# Substitutions in a nanobody modelled against the ribonuclease P protein component

The starting design is a 121-residue nanobody set against the ribonuclease P protein component of *Geothermobacter hydrogeniphilus*. All structures and effects described here are computed predictions, and real binding may differ.

Target sequence: MTESLVGRRGQTFPAAHRLKNRQDFLQCKKMGRKVHTSHFLIFIEQHQRPGPSRLGLTVSRKVGNAVVRNRVKRLVREFFRTRYHQLAANCSYSVIAKRNAGEIEFEDLCCQLQVILKQ

Starting binder sequence: QVQLQESGGGLVQAGGSLRLSCAASGRTFGILEMGWFRQAPGTEREFVAAINVFNGATYYADSVKGRFTISIDKAKNTVYLQMNSLKPEDTAVYYCAALALLRSGRTKIYWGQGTQVTVSS

Modelled complex:
């Protein structure tokens, strides 16, 4: 649950905009183009059929222990919570944290992930 | 590590206007939302207005909609509350609040000291 000054039920990243299963992640990796940043590897698959943008996040054990991984997940989710509408429609995005992502600061994370937003 | 400094409170007659300011300092990059709460004696602190720092979306309590306007100057890390058509029921201590993202990725609300607004009949 994401906190907000308006209430404790936060505006979460909608389920309709999430990659949900292993097959979707594998498809995006196989068919998508790659974008590299210092701390992330991002696959972007453009679909022929109309649909909302979808985003999945992978933070594997190579990034760190559970505390470290959950921190990275929270930071990435916070970045996208208010920005998911700036992802292109008809695209799937698979965001993969690299081994070195465990100590990333939010400012650097924002700079790196901003490159996949429309503008 | 966010510090909030309010200003602009005071005494005003019913129907009048005041503009509150709240300047944020310290670790301001992580501020996600800023807003205003108020508390009259013998009551719980209540939400007044908030603004999302990144997309500018605004939110208002029903009791102040149409009369109060929240805005932000991102360059100064300062949020404003323009209060028009003031009523005696608006009399309260007004507190600035900032919702900040901590290094852990969890959030915390920081509060100012409060500024008194008194609306006389």
């Amino acid at each position: 649950m994401t906190e907000s000054l308006v209430g404790r039920r936060g505006q979460t990243f909608p389920a309709a905009h999430r990659l949900k299963n292993r097959q979707d992640f594998l498809q995006c990796k196989k068919m998508g183009r790659k974008v590299h940043t210092s701390h992330f590897l991002i696959f972007i698959e453009q679909h022929q059929r109309p649909g909302p943008s979808r985003l999945g996040l992978t933070v594997s054990r190579k990034v760190g222990n559970a505390v470290v991984r959950n921190r990275v997940k929270r930071l990435v989710r916070e970045f996208f919570r208010t920005r998911y509408h700036q992802l292109a429609a008809n695209c799937s995005y698979s965001v993969i944290a690299k081994r070195n992502a465990g100590e990333i600061e939010f400012e650097d994370l924002c700079c790196q992930l901003q490159v996949i937003l429309k503008q | 590590q966010v510090q909030l400094q309010e200003s602009g409170g005071g005494l005003v007659q019913a129907g009048g206007s005041l503009r509150l300011s709240c300047a944020a300092s310290g670790r301001t990059f992580g501020i996600l939302e800023m807003g205003w709460f108020r508390q009259a004696p013998g009551t719980e602190r209540e939400f007044v207005a908030a603004i999302n720092v990144f997309n500018g979306a605004t939110y208002y309590a029903d009791s102040v909609k149409g009369r109060f306007t929240i805005s932000i100057d991102k360059a100064k890390n300062t949020v404003y509350l323009q209060m028009n058509s003031l009523k005696p029921e608006d009399t309260a201590v007004y507190y600035c609040a900032a919702l900040a993202l901590l290094r852990s990725g969890r959030t915390k609300i920081y509060w100012g000291q409060g500024t008194q607004v008194t609306v006389s009949s």

Numbering is sequential along each chain, rather than following an antibody scheme. The binder gathers E33, F37, A50, A97, L99 and I109 around L5 in the target's N-terminal loop. Binder F29, L32 and L101 rest on a helical surface comprising target L75, E78, F106, E107 and C110, while the CDR3 backbone hydrogen-bonds to target R71 and R74. Each step modifies the template, meaning the best design so far.

## L99→D

Binder L99, in CDR3, lies against target E3, S4 and L5. With L99→D, predicted binding falls relative to the template, and the change is discarded. The variant has no reliable pose. Aspartate probably fits poorly because it removes nonpolar surface from L5 and brings negative charge near E3.

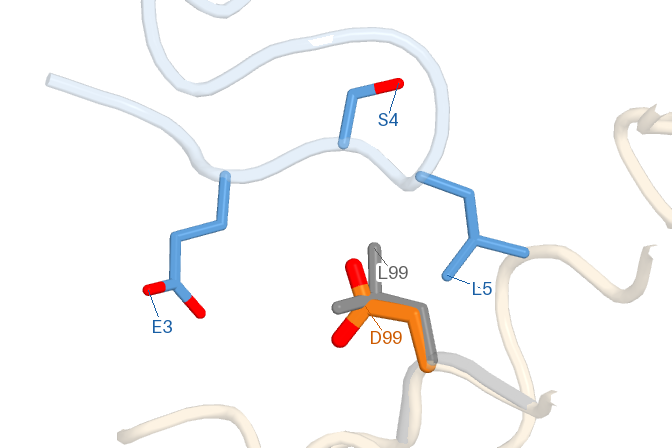
L99→D overlaid on the template pose near target E3, S4 and L5, with the old side chain gray, the new one orange and target residues blue. In every panel, a dashed line is a polar contact in that particular model; the description keeps to bonds found in a majority of the models.

## G35→S

Binder G35, in CDR1, only grazes target L5. Benchmarked against the template, G35→S ranks lower for predicted binding and is dropped. Its placement is uncertain, but even a small side chain may crowd the space around L5.

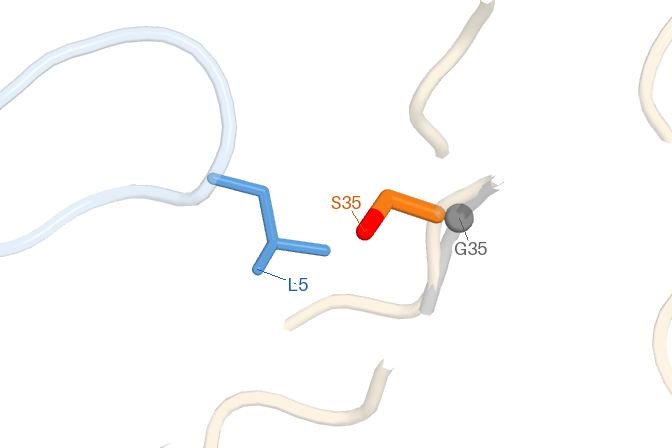
G35→S overlaid on the template pose beside target L5.

## N55→Q, L99→Y and G105→Y

Binder N55, in CDR2, brushes target T82; in CDR3, L99 meets the N-terminal loop and G105 lightly touches target R74 and L75. Introducing N55→Q, L99→Y and G105→Y lowers predicted affinity, so the template stands. All three add bulk, but no dependable pose emerges and the loss cannot be assigned to any one.

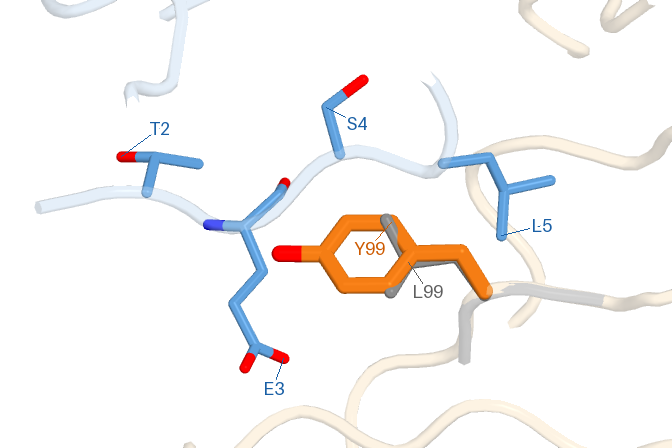
L99→Y overlaid on the template pose with target T2, E3, S4 and L5.

## Y59→N, A97→T and K108→Q

Binder Y59, in CDR2, contacts target V6; in CDR3, A97 contacts target L5 and K108 has no stable partner. With Y59→N, A97→T and K108→Q, computed binding is down and the set is rejected. The pose is unresolved. Two nonpolar contacts receive more polar side chains, a plausible cost that this step cannot isolate.

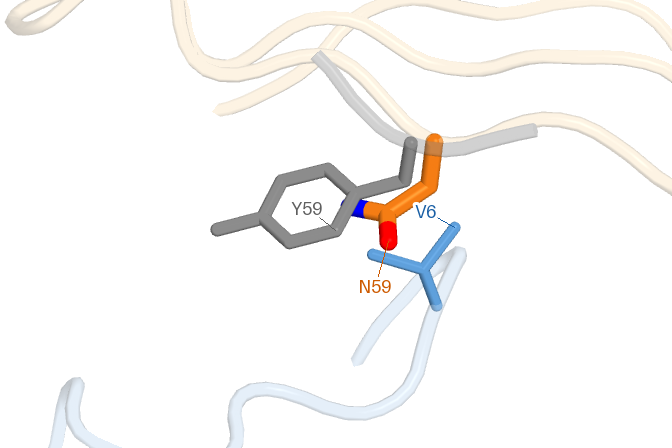
Y59→N beside target V6.

## F29→L

Binder F29, in CDR1, covers target F106, E107 and C110. Compared with the template, F29→L ranks lower for predicted binding and is set aside. No secure pose is found. Leucine remains hydrophobic, so this helical patch may need the ring's breadth.

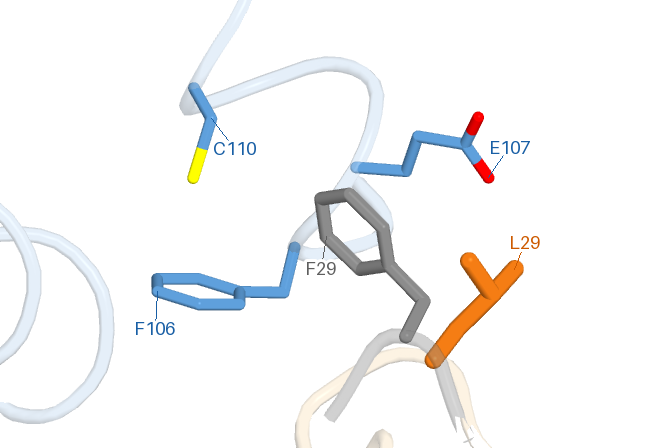
F29→L overlaid on the template pose against target F106, E107 and C110.

## L101→I

Binder L101, in CDR3, nestles among target L75, E78 and F106. Introducing L101→I raises predicted affinity, and the variant becomes the template. Isoleucine keeps the same partners, while binder L32 now also reaches target F106. Branching closer to the backbone may let this hydrophobic cluster fit more snugly.

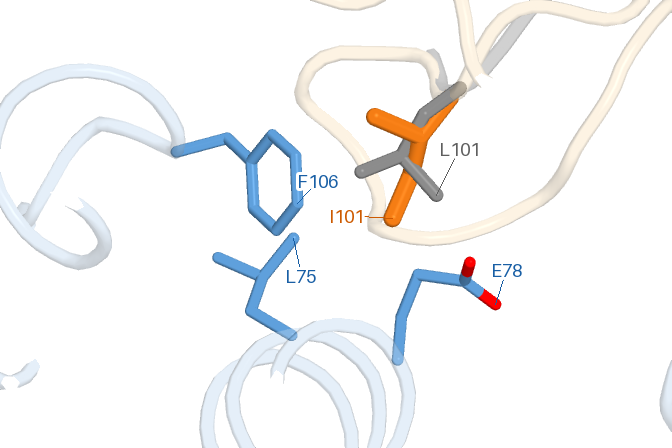
L101→I among target L75, E78 and F106.

## F29→V, G35→I and Y59→I

Binder F29 now rests on target E107 and C110, G35 skims L5, and Y59 contacts V6. With F29→V, G35→I and Y59→I, predicted binding drops sharply, leaving the template unchanged. The variant cannot be placed reliably. Shrinking F29 and enlarging G35 echo earlier losses, although the individual contributions are unknown.

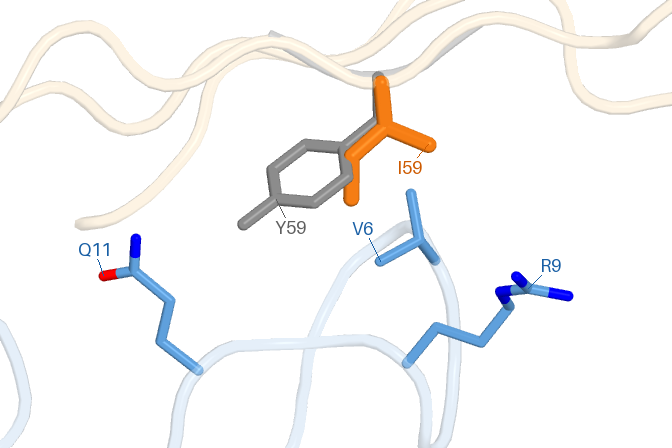
Y59→I overlaid on the template pose near target V6, R9 and Q11.

## T107→K

Binder T107, in CDR3, hydrogen-bonds to target E3. Measured against the template's prediction, T107→K ranks higher for binding and is carried forward. Lysine lies along target E3, hydrogen-bonds to its backbone and forms salt bridges with both E3 and E78. Pairing with these acids apparently outweighs the like charge of nearby target R81 and the loss of binder L99's contact with E3.

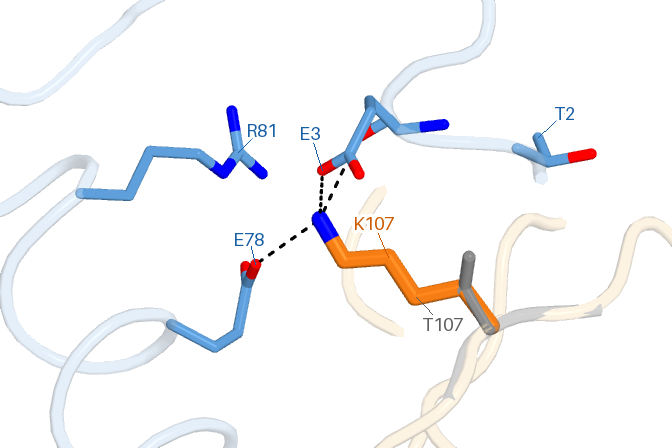
T107→K with target T2, E3, E78 and R81.

## Y59→W

Binder Y59 now contacts target V6 and hydrogen-bonds to Q11. Introducing Y59→W leaves predicted affinity about the same, so the template retains tyrosine. Tryptophan lies on V6 and Q11 and bonds to the backbone of target R9, perhaps exchanging one hydrogen bond for another of similar value.

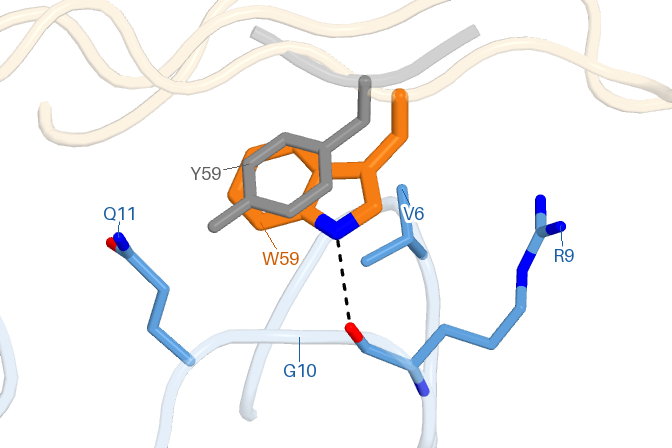
Y59→W beside target V6, R9, G10 and Q11.

## S104→Y

Binder S104, in CDR3, hydrogen-bonds through its backbone to target R74. With S104→Y, predicted binding falls far below the template's, and the change is rejected. The backbone bond survives, so the contacts do not explain the loss. The loop may accommodate a large side chain poorly here.

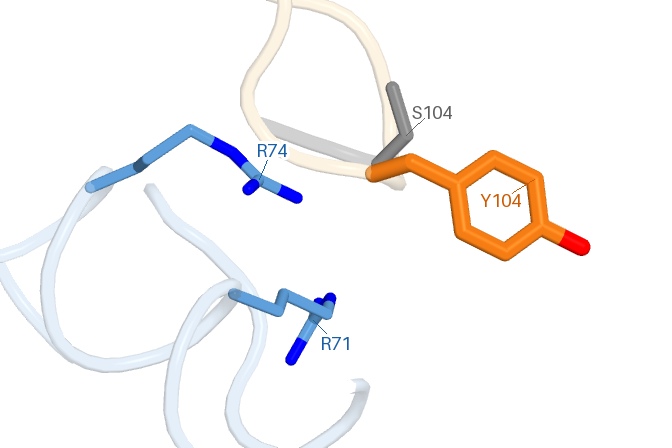
S104→Y near target R71 and R74.

## L99→Y

Binder L99 now touches target S4 and L5. Benchmarked against the template, L99→Y ranks about equally for predicted binding and is not adopted. Tyrosine contacts target E3, S4 and L5 and hydrogen-bonds to the T2 backbone, while binder Y59 gains contact with target R9. However, binder E33 loses its packing on S4 and its salt bridge to R81, and binder K107 its bond to the E3 backbone. These changes seem to cancel, suggesting that the earlier loss with tyrosine here involved the accompanying substitutions, though the template has since changed.

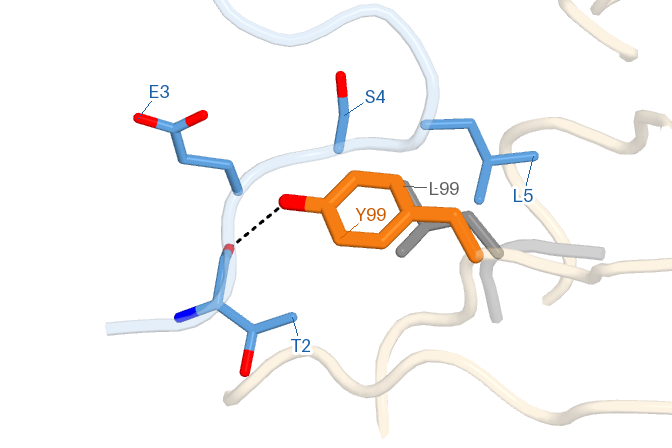
L99→Y alongside target T2, E3, S4 and L5.

## N52→S

Binder N52, in CDR2, makes only glancing contact with target Q11 and T82. Introducing N52→S raises predicted affinity and gives a new template. Serine hydrogen-bonds to Q11, presumably because its shorter side chain places a polar group where the glutamine can use it.

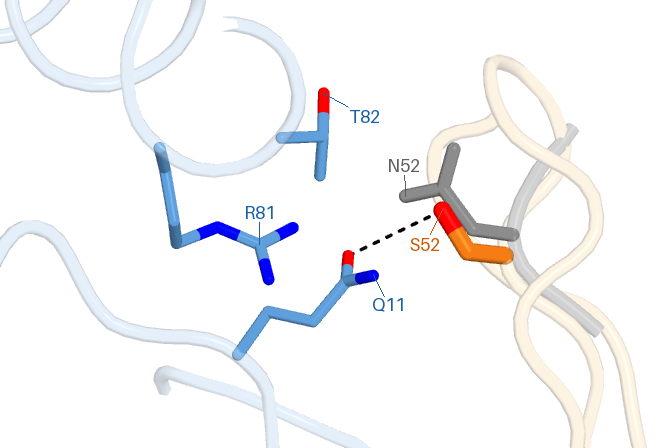
N52→S with target Q11, R81 and T82.

## S104→R

Binder S104 still bonds through its backbone to target R74. With S104→R, computed binding is down, and serine stays. Arginine forms a salt bridge with target E103 but presses against the like-charged target R71. The backbone bond to R74 shifts to binder G105, and binder R103 loses its own to R71. Taken with the tyrosine result, this suggests that the loop sits best with a small residue here.

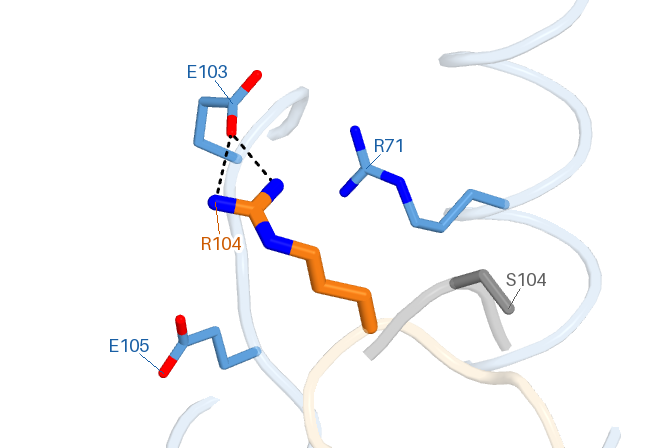
S104→R near target R71, E103 and E105.

## N55→H

Binder N55 now hydrogen-bonds to target Q11 and the backbone of T82. Against the template, N55→H ranks lower for predicted binding and is discarded. Histidine touches target Q11 and H85 but makes neither bond, so asparagine's compact amide probably suits this polar site better.

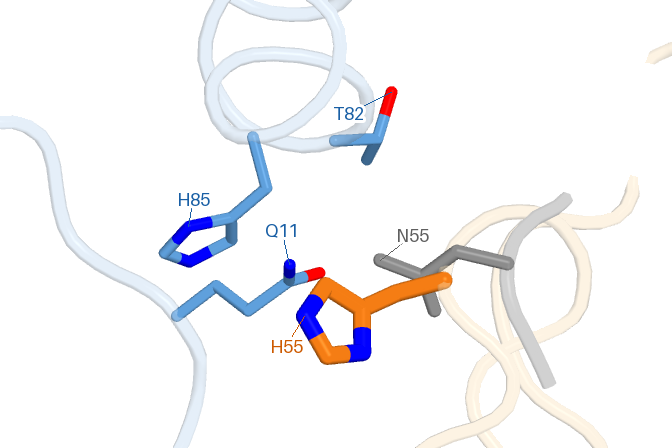
N55→H with target Q11, T82 and H85.

## L32→V, S52→R and L99→K

Binder L32, in CDR1, contacts target E78 and F106, S52 bonds to Q11, and L99 lies on T2, S4 and L5. Introducing L32→V, S52→R and L99→K greatly lowers predicted affinity, and the template holds. No trustworthy pose results. Shorter reach toward F106, crowding at Q11 and charge beside L5 are all possible, inseparable causes.

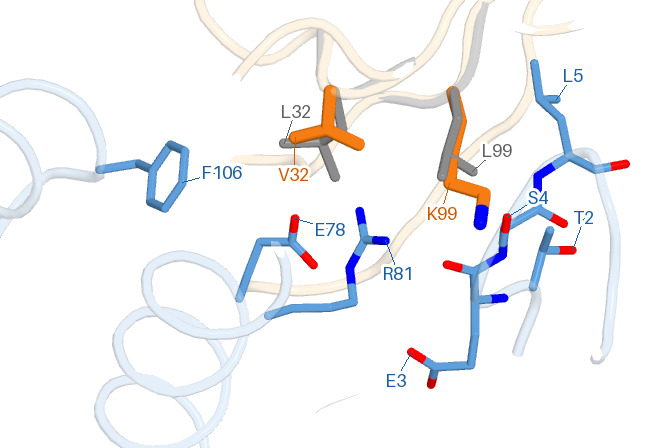
L32→V and L99→K overlaid on the template pose with target T2, E3, S4, L5, E78, R81 and F106.

## M34→W, A57→V and Y59→W

Binder M34, in CDR1, grazes target L5; in CDR2, A57 grazes Q11 and Y59 contacts V6 and G10. With M34→W, A57→V and Y59→W, predicted binding rises, and all three are kept. V57 now rests on Q11, and W59 spans V6, G10 and Q11 while bonding to the R9 backbone. W34 remains marginal to L5. Binder A50 loses contact with L5, and binder Y60 its backbone bond to R9. Fuller coverage of Q11 may explain the gain, but no single substitution can be credited, and Y59→W alone was neutral on an earlier template.

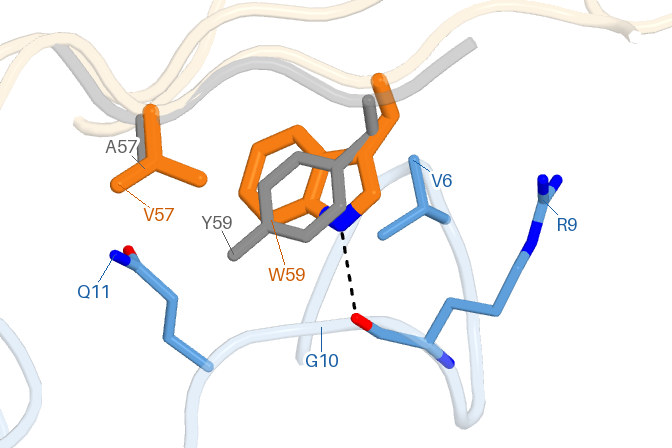
Y59→W and A57→V against target V6, R9, G10 and Q11.

## The resulting design

The best design carries M34→W, N52→S, A57→V, Y59→W, L101→I and T107→K. Its interface is modelled with confidence, and its predicted binding is far better than the starting design's.

Final binder sequence: QVQLQESGGGLVQAGGSLRLSCAASGRTFGILEWGWFRQAPGTEREFVAAISVFNGVTWYADSVKGRFTISIDKAKNTVYLQMNSLKPEDTAVYYCAALAILRSGRKKIYWGQGTQVTVSS

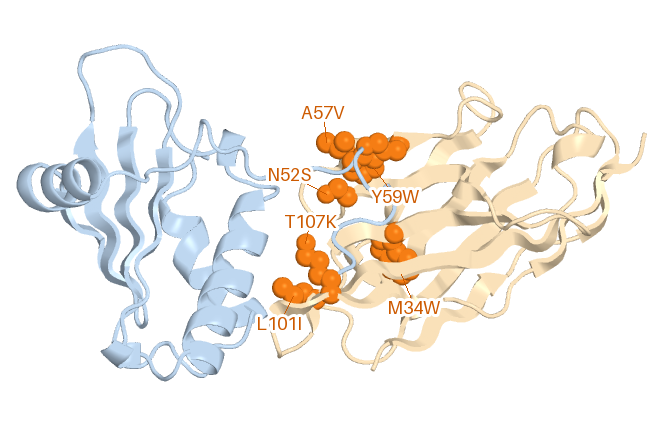
The final complex, with the target pale blue, the binder pale orange and side chains that differ from the start as orange spheres.

## What the predictions favor

Around target L5, the predictions favor nonpolar packing from binder A97, L99 and I109, with E33 supplying hydrogen bonds and glycine retained at 35. Position 99 accepts leucine or tyrosine, whereas both designs with a charge there fare worse.

On the target's helices, they favor phenylalanine at binder position 29 and isoleucine at 101, alongside L32, all meeting target F106. Lysine at 107 suits the acidic pair of target E3 and E78. Near target R71 and R74, the binder's backbone makes the hydrogen bonds, and position 104 is best kept small.

Around target Q11, they favor compact polar side chains, serine at binder position 52 and asparagine at 55, next to an aromatic ring at 59. V57 and W34 are supported only in combination with W59. The changes to avoid are shrinking F29, enlarging G35 or S104, placing aspartate at 99 and giving up the hydrogen bonds of N55.